Biochemist: The target is a DUF1937 domain-containing protein from a marine sediment metagenome, and the binder is a 94-residue minibinder. The two sequences come first.

Target sequence: MTKHIAIEEVYKYLFGMDNAIRFGVQEERKMKVIYVAGPYTAVRKCELEDNIRHATRAAKELWQEGWAVICPHTNSAHFEDTPRTVYNTWLNGYIEILSRCDAIYMLKGWEESSGASFEHATAIARGMEILYE

Starting binder sequence: MKKLSKEEQILAAAKQYAKIKKPTNFSSMGMVIIVSVMKKAVENPSLQAEQLEGLKETFQRFKDEVNSPDNDYTEEEKKEIKEKLKELEKVLNS

The predicted pose of the binder on its target:
């Protein structure tokens, strides 16, 4: 991997961060975080695995585009039998995670998922950046 | 990937909310948030008549759910949902 040296890095090297800002060189901000939202639960296991694969492909593409990615489908895949949890345990937890993200990425088919639709509504209400597949 | 304007995002949500059949899939916070977005959609003059009719049906389903003896909502949760439903009802009737 070849490292590109930008004007702001030259300024940081020679003059330090504060001087780079003084000369109008903008500091690169930390990596933005995006939340992948889409269908997960299904009646048939083959559909469940398709949903996980779909989300996984999207998450990989977003990582390649420079996002830090939260993807519930890969984070908690097959966790449904965890003792002492109910549907709202997962929903509340992922809404908390979502609220800490910079953006949400809506997978195709999200309209047919009550969970993804709720996450979409949350993003609207919080004024989050919303991107669509 | 694509971006939608804020107006387009709300209208896309309205299209889905017009089709909600099972309000029991939503927590109290989910209902409050969805009802709030429905209100913004109803206030939008670009909303299609078919979507408006579907939103009225969803409004009634949410109203029935919050008043159902079978729901899991606390009294405080019910109060919050009812406040949001009242706000939406005013816009639906205007």
């Amino acid at each position: 991997m070849t490292k590109h040296i930008a004007i702001e890095e030259v300024y940081k090297y020679l003059f330090g961060m504060d001087n780079a800002i003084r000369f109008g060189v903008q500091e690169e901000r930390k990596m933005k975080v995006i939340y992948v939202a889409g269908p997960y639960t299904a009646v048939r296991k083959c559909e469940l695995e398709d949903n996980i694969r779909h989300a996984t492909r999207a998450a990989k593409e977003l990582w390649q585009e420079g996002w830090a990615v939260i993807c519930p489908h890969t984070n908690s895949a097959h966790f449904e039998d965890t003792p002492r949890t109910v549907y709202n345990t997962w929903l509340n937890g992922y809404i908390e995670i979502l609220s800490r993200c910079d953006a949400i990425y809506m997978l195709k088919g999200w309209e047919e998922s009550s969970g993804a639709s709720f996450e979409h509504a949350t993003a609207i209400a919080r004024g989050m950046e919303i991107l669509y597949e | 990937m694509k971006k939608l304007s804020k107006e387009e995002q709300i209208l896309a949500a309205a299209k889905q909310y017009a089709k909600i059949k099972k309000p029991t899939n939503f927590s109290s916070m989910g209902m409050v948030i969805i009802v709030s977005v429905m209100k913004k959609a109803v206030e939008n003059p670009s909303l299609q008549a078919e979507q408006l009719e579907g939103l009225k049906e969803t409004f009634q389903r949410f109203k029935d759910e919050v008043n159902s003896p079978d729901n899991d909502y606390t009294e405080e949760e019910k109060k919050e949902i009812k406040e949001k439903l009242k706000e939406l009802e005013k816009v639906l009737n205007s």

Where on the target does the binder sit?

Structural biologist: On a surface built from two kinds of structure. One is a target helix that presents S114, S117, F118, A121 and I124, with W110 and E111 at its near end. The other is the strand I130, L131 and Y132 close to the target's C-terminus, with Y105 beside it. The binder's first few residues form a loop along that strand, where K2 and Y132 pair backbone to backbone. Binder helix 1 follows, with Q9 and Q16 facing the target, then a loop containing F26, then helix 2 with I33 and V37 against F118, A121 and I124.

The structures and the verdicts on binding both come from computation, and no experiment stands behind either. Each round alters the running best, and a change is carried forward only if the result is predicted to bind better.

Biochemist: The first round is Q9R/A12M, both in binder helix 1. Q9 lies against the target's I130 and Y132, while A12 only grazes W110. What happens?

Structural biologist: The double change is a far poorer predicted binder, so the starting design stays the running best. Neither new side chain can be placed reliably against the target, which leaves no new contacts to interpret. Arginine adds charge beside I130 and methionine adds bulk near W110. Either might be the problem, and this round can't separate them.

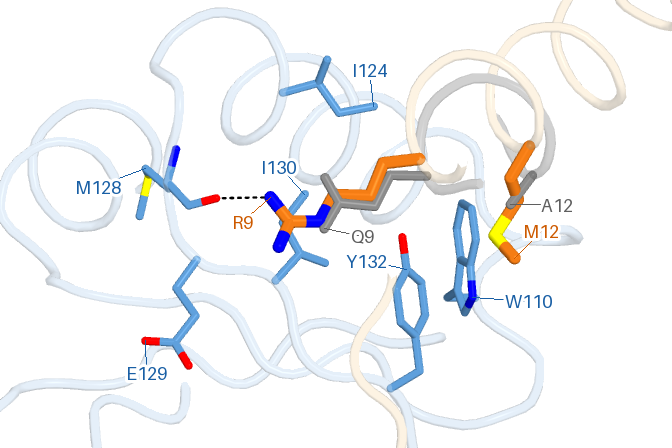
The change Q9R/A12M in close-up, with the old side chains gray, the new ones orange, and target residues including W110, I130 and Y132 blue. These views use one predicted model apiece and draw its polar contacts as dashes; the text follows the consensus of the predictions, so the two can differ.

Biochemist: Next is N25D, in the binder loop just before F26. N25 has no lasting contact with the target. What does aspartate do there?

Structural biologist: The complex is predicted to bind better, and D25 is carried forward. In the new model, the backbone of D25 hydrogen-bonds to the target's S114. Elsewhere, K2 no longer packs against Y132 and Q16 no longer packs against S117, though K2's backbone pairing and Q16's hydrogen bond to S117 both remain. Since the new bond comes from the backbone, which asparagine also has, the contacts don't show directly why the aspartate side chain helps.

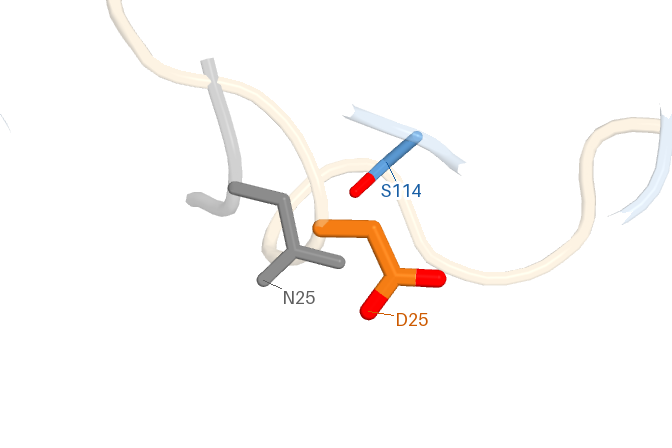
The change N25D in close-up, with the target's S114.

Biochemist: The third round is M29Q/I33V, two positions in binder helix 2. M29 packs against F118, and I33 covers F118 and A121. How does the pair fare?

Structural biologist: Predicted binding is improved, and both changes join the running best. Q29 makes only light contact with N92 and F118, while V33 still covers F118 and A121. So the smaller valine seems to be enough for that nonpolar patch, and a polar side chain appears tolerable at 29. Which of the two brings the gain remains open.

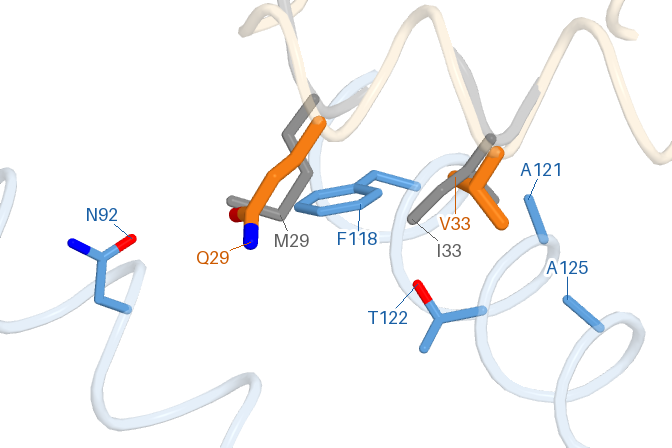
The change M29Q/I33V in close-up, with target residues including N92, F118 and A121.

Biochemist: Staying at that position, V33P replaces the valine that now rests on F118 and A121. What is the result?

Structural biologist: The proline version is predicted to bind worse, so V33 stays. Yet P33 still touches F118 and A121, and Q29 even picks up a hydrogen bond to N92. The loss therefore doesn't show in the contacts. A likely reason lies within the binder: proline fits poorly inside a helix, because it can't supply the usual backbone hydrogen bond.

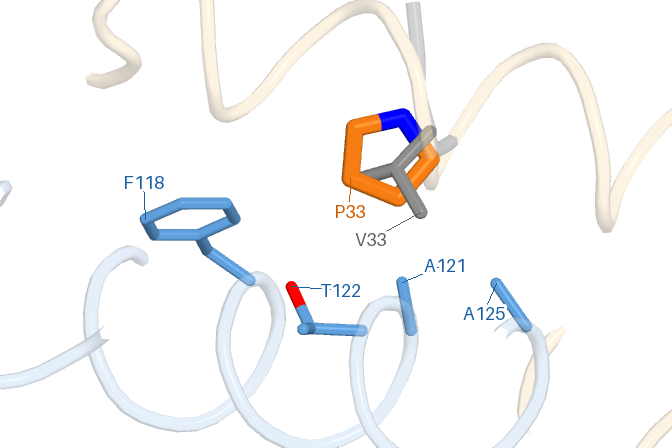
The change V33P in close-up, with target residues including F118 and A121.

Biochemist: Now Q16Y/V37D, one change in each binder helix. The side chain of Q16 hydrogen-bonds to the backbone of E111 and to S117, and also packs against E111. V37 sits on A121 and I124. What do the predictions say?

Structural biologist: The complex is predicted to be strongly destabilized, and the running best is unchanged. Neither Y16 nor D37 settles into a dependable position. A charged aspartate facing nonpolar A121 and I124 is a plausible cause, but the bulkier tyrosine changed at the same time, so the blame can't be assigned.

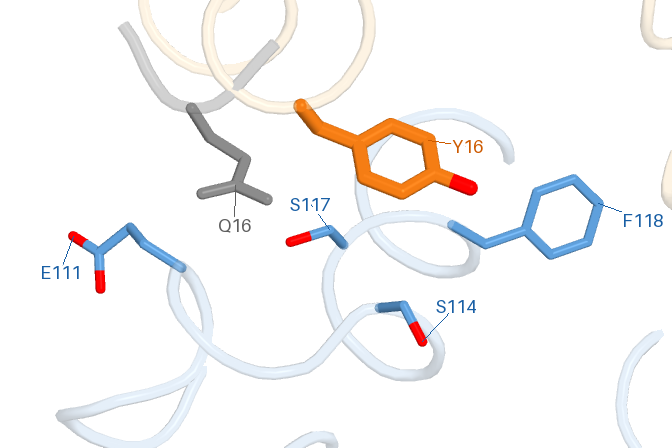
The Q16Y part of this round in close-up, with target residues including E111, S114 and S117.

Biochemist: L4V is next, in the binder's N-terminal loop. L4 packs against the ring of Y132. Does valine serve as well?

Structural biologist: No, the valine version is a poorer predicted binder, and L4 is retained. V4 still packs against Y132, so the partner is the same. Valine is the smaller side chain, and it probably buries less nonpolar surface against the tyrosine.

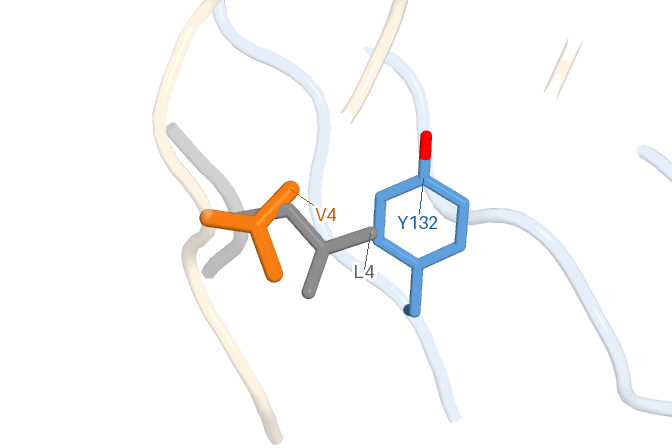
The change L4V in close-up, with the target's Y132.

Biochemist: Back to position 16, this time alone: Q16V. It would give up the glutamine's hydrogen bonds to the E111 backbone and to S117. What comes of that?

Structural biologist: The valine design is predicted to bind better, and V16 enters the running best. The two hydrogen bonds are indeed gone, and V16 packs against W110 and E111 instead. Nonpolar contact with the tryptophan seems to be worth more here than the polar contacts it replaces.

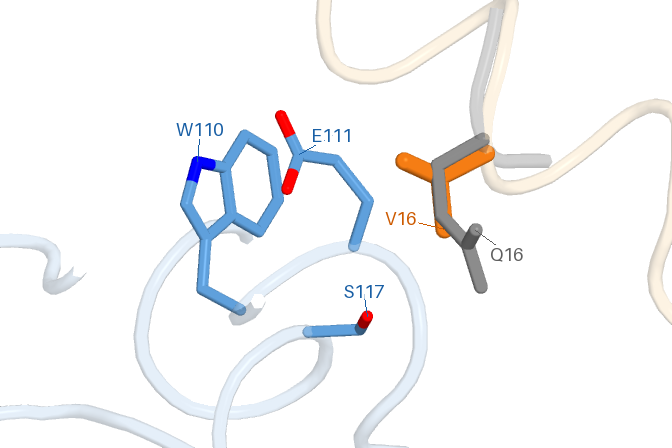
The change Q16V in close-up, with the target's W110, E111 and S117.

Biochemist: Then V16W/K40M. V16 now rests on W110 and E111, and K40, in binder helix 2, only brushes I124. What does the larger aromatic do, with methionine at 40?

Structural biologist: Predicted binding is greatly reduced, so V16 and K40 both stay. W16 keeps E111 but loses W110, and M40 brushes I124 much as the lysine did. Tryptophan may simply be too large for a spot that valine fills, although the change at 40 means the round doesn't prove it.

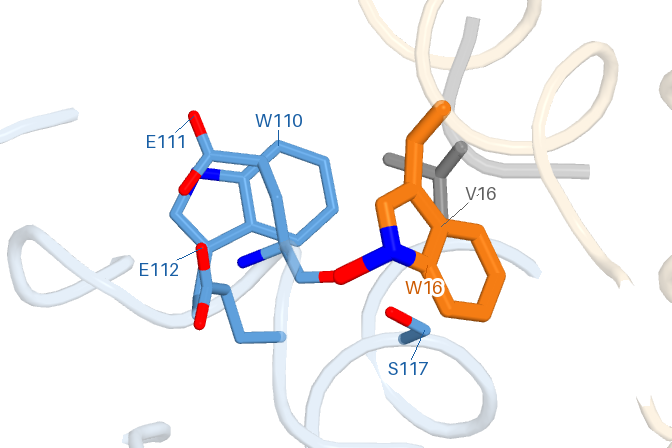
The V16W part of this round in close-up, with target residues including W110, E111 and S117.

Biochemist: At the very start of the binder, M1K replaces a methionine that packs on Y105 and L131. What does a lysine find there?

Structural biologist: Predicted binding is about the same, so M1 stays. K1 leaves L131, keeps Y105, reaches L62 and E65, and forms a salt bridge with E65. The new charge pairing perhaps makes up for the lost nonpolar contact without adding anything beyond it.

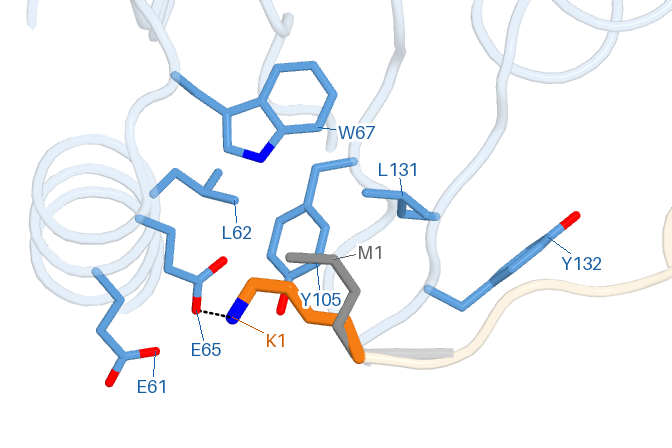
The change M1K in close-up, with target residues including L62, E65, Y105 and L131.

Biochemist: K6R keeps the positive charge near the start of helix 1. K6 only skims G127 and M128 on the target. Does arginine change the picture?

Structural biologist: It changes the contacts but not the verdict: the arginine version is predicted to bind about equally well, and K6 is kept. R6 packs against I124 and G127, and its side chain hydrogen-bonds to the backbone of M128. Why these additions bring no predicted gain isn't evident from the contacts.

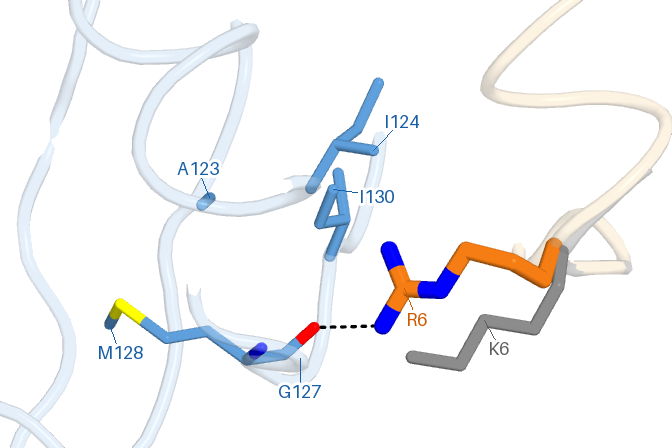
The change K6R in close-up, with target residues including I124, G127 and M128.

Biochemist: M1V/K3V puts valine at two places in the N-terminal loop. M1 covers Y105 and L131, while K3 has a salt bridge with E129 and packs on L131. What follows?

Structural biologist: There is no real difference in predicted binding, and the running best keeps M1 and K3. V1 holds on to Y105 and L131. V3 loses the salt bridge and has only a faint touch on L131. The charge pair with E129 may therefore add little overall, though a benefit from V1 could be hiding its loss.

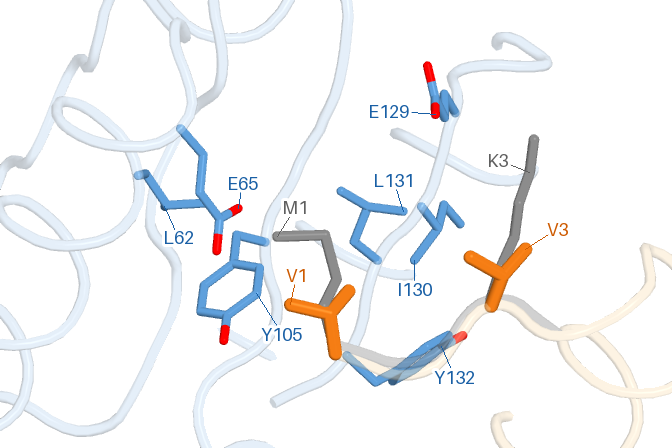
The change M1V/K3V in close-up, with target residues including Y105, E129 and L131.

Biochemist: Q29R revisits helix 2, where Q29 packs against F118. What does the longer, charged side chain do?

Structural biologist: Predicted binding holds steady, and Q29 remains. R29 has just a slight contact with F118. Like glutamine, arginine is polar and can stay partly in water, which may be why the position accepts it.

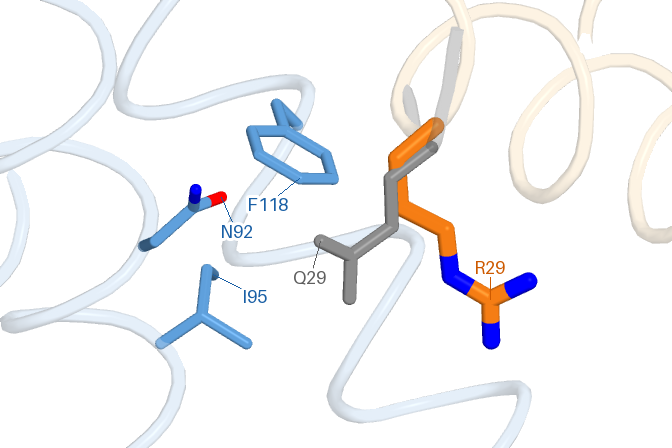
The change Q29R in close-up, with the target's N92, I95 and F118.

Biochemist: Q9L tests position 9 by itself. Q9 packs against I130 and Y132, a largely nonpolar pair. How does leucine do?

Structural biologist: It is predicted to bind far worse, so Q9 stays. L9 can't be placed with any confidence. Leucine ought to suit I130 and Y132 on polarity alone, so the contacts don't explain the result. This position has now done badly with a nonpolar replacement, and also with a charged one that came alongside A12M.

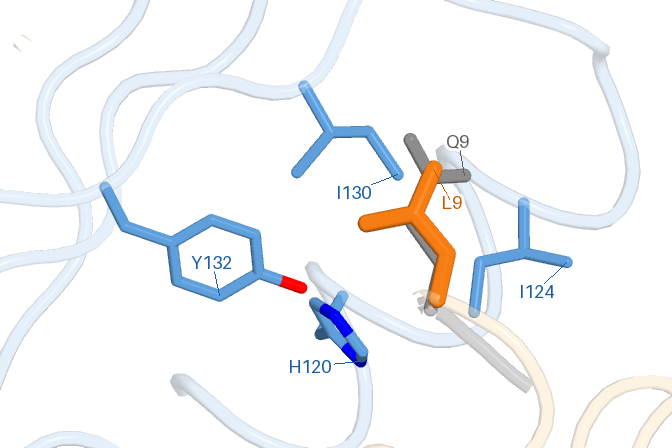
The change Q9L in close-up, with target residues including I124, I130 and Y132.

Biochemist: K3Y returns to the lysine that pairs with E129 and packs on L131. What does tyrosine do in its place?

Structural biologist: Predicted binding is essentially unchanged, and K3 is kept. Y3 still packs on L131 but has no salt bridge. With the valine result, this suggests that the charge pair isn't essential in the model.

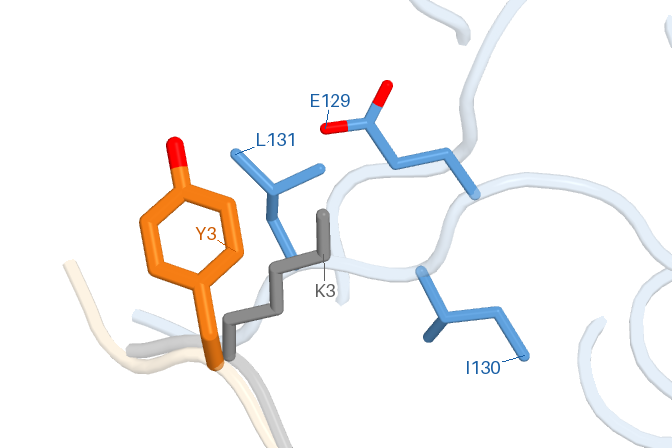
The change K3Y in close-up, with the target's E129, I130 and L131.

Biochemist: K2R/L4G affects both the strand pairing and the leucine. K2 pairs with Y132 through the backbone, and L4 packs on the same tyrosine. What happens to them?

Structural biologist: The pair is predicted to bind worse, so K2 and L4 remain. R2 preserves the backbone pairing with Y132, and G4 gains a backbone pairing with I130. M1 also reaches L62. Against that, position 4 no longer packs on Y132, Q9 loses Y132 too, and K3 loses its salt bridge. Glycine has no side chain to cover the tyrosine, which fits the weaker prediction for L4V, but K2R can't be cleared entirely.

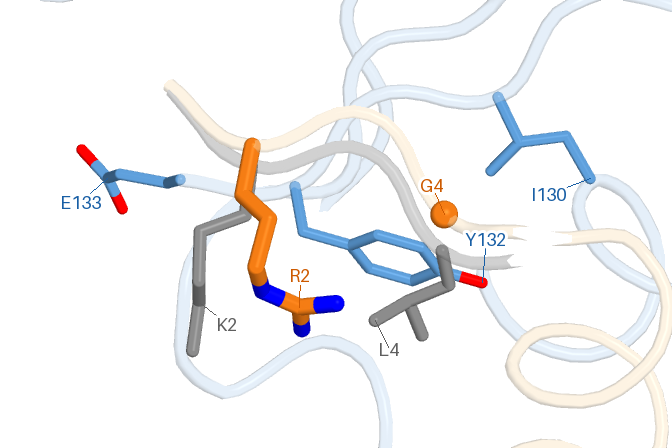
The change K2R/L4G in close-up, with the target's I130, Y132 and E133.

Biochemist: Last, M1F/A13S. M1 still sits on Y105 and L131, and A13, in helix 1, comes just within reach of H120 and I124. What does this pair do?

Structural biologist: The complex is predicted to be far less stable, and the running best stands. F1 packs against L62, E65 and Y105 but gives up L131, while S13 gains a hydrogen bond to H120. Those contacts look reasonable, so they don't account for such a large drop, and the two changes can't be told apart.

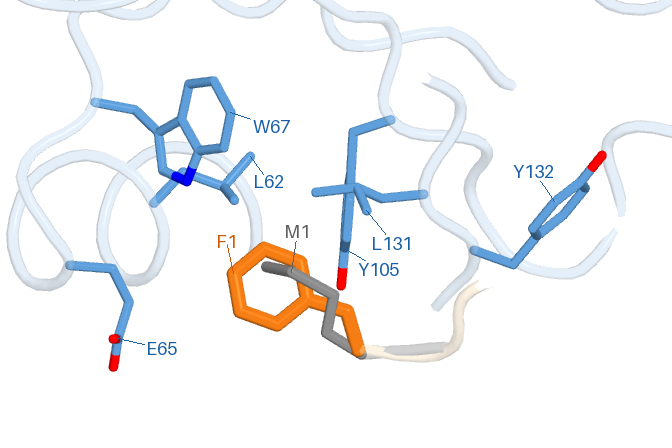
The M1F part of this round in close-up, with target residues including L62, E65, Y105 and L131.

Biochemist: Which design is the overall best, then?

Structural biologist: The one that carries N25D, M29Q, I33V and Q16V together. It is predicted to bind far better than the starting design.

Final binder sequence: MKKLSKEEQILAAAKVYAKIKKPTDFSSQGMVVIVSVMKKAVENPSLQAEQLEGLKETFQRFKDEVNSPDNDYTEEEKKEIKEKLKELEKVLNS

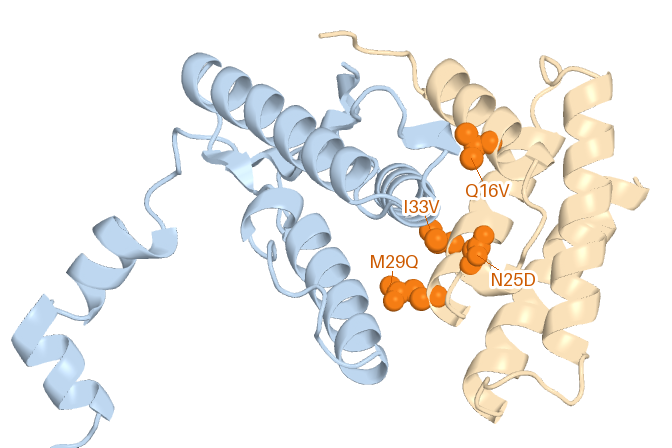
The whole final complex, with the target pale blue, the binder pale orange, and the side chains that differ from the start as orange spheres.

Biochemist: What does this target want from a binder?

Structural biologist: The predictions favor a compact nonpolar face on binder helix 2. Valine at 33 and valine at 37 cover F118, A121 and I124. Proline at 33 is disfavored, and aspartate at 37 is suspect, though it was only seen together with Q16Y. At 29, on the same helix, glutamine and arginine are predicted to do equally well.

On helix 1, position 16 favors a small nonpolar side chain against W110. Valine is predicted to beat glutamine, while the bulky aromatics tyrosine and tryptophan both appeared in much weaker designs, each with a second change. Glutamine at 9 is best left alone, even though its contacts don't say why.

Along the strand, leucine at 4 is favored for covering Y132, since valine is predicted to be weaker and glycine did poorly alongside K2R. The backbone pairing between position 2 and Y132 is worth preserving. Positions 1, 3 and 6 are more forgiving: lysine at 1, tyrosine at 3 and arginine at 6 each leave predicted binding about level. Phenylalanine at 1 deserves caution, as it was only seen with A13S.

In the connecting loop, aspartate at 25 is favored next to S114, and F26 packs on that same serine, though no change tested F26. The broader lesson is that new contacts alone don't guarantee a better prediction. K6R gains several for no predicted benefit, while Q16V gives up two hydrogen bonds and is still predicted to bind better.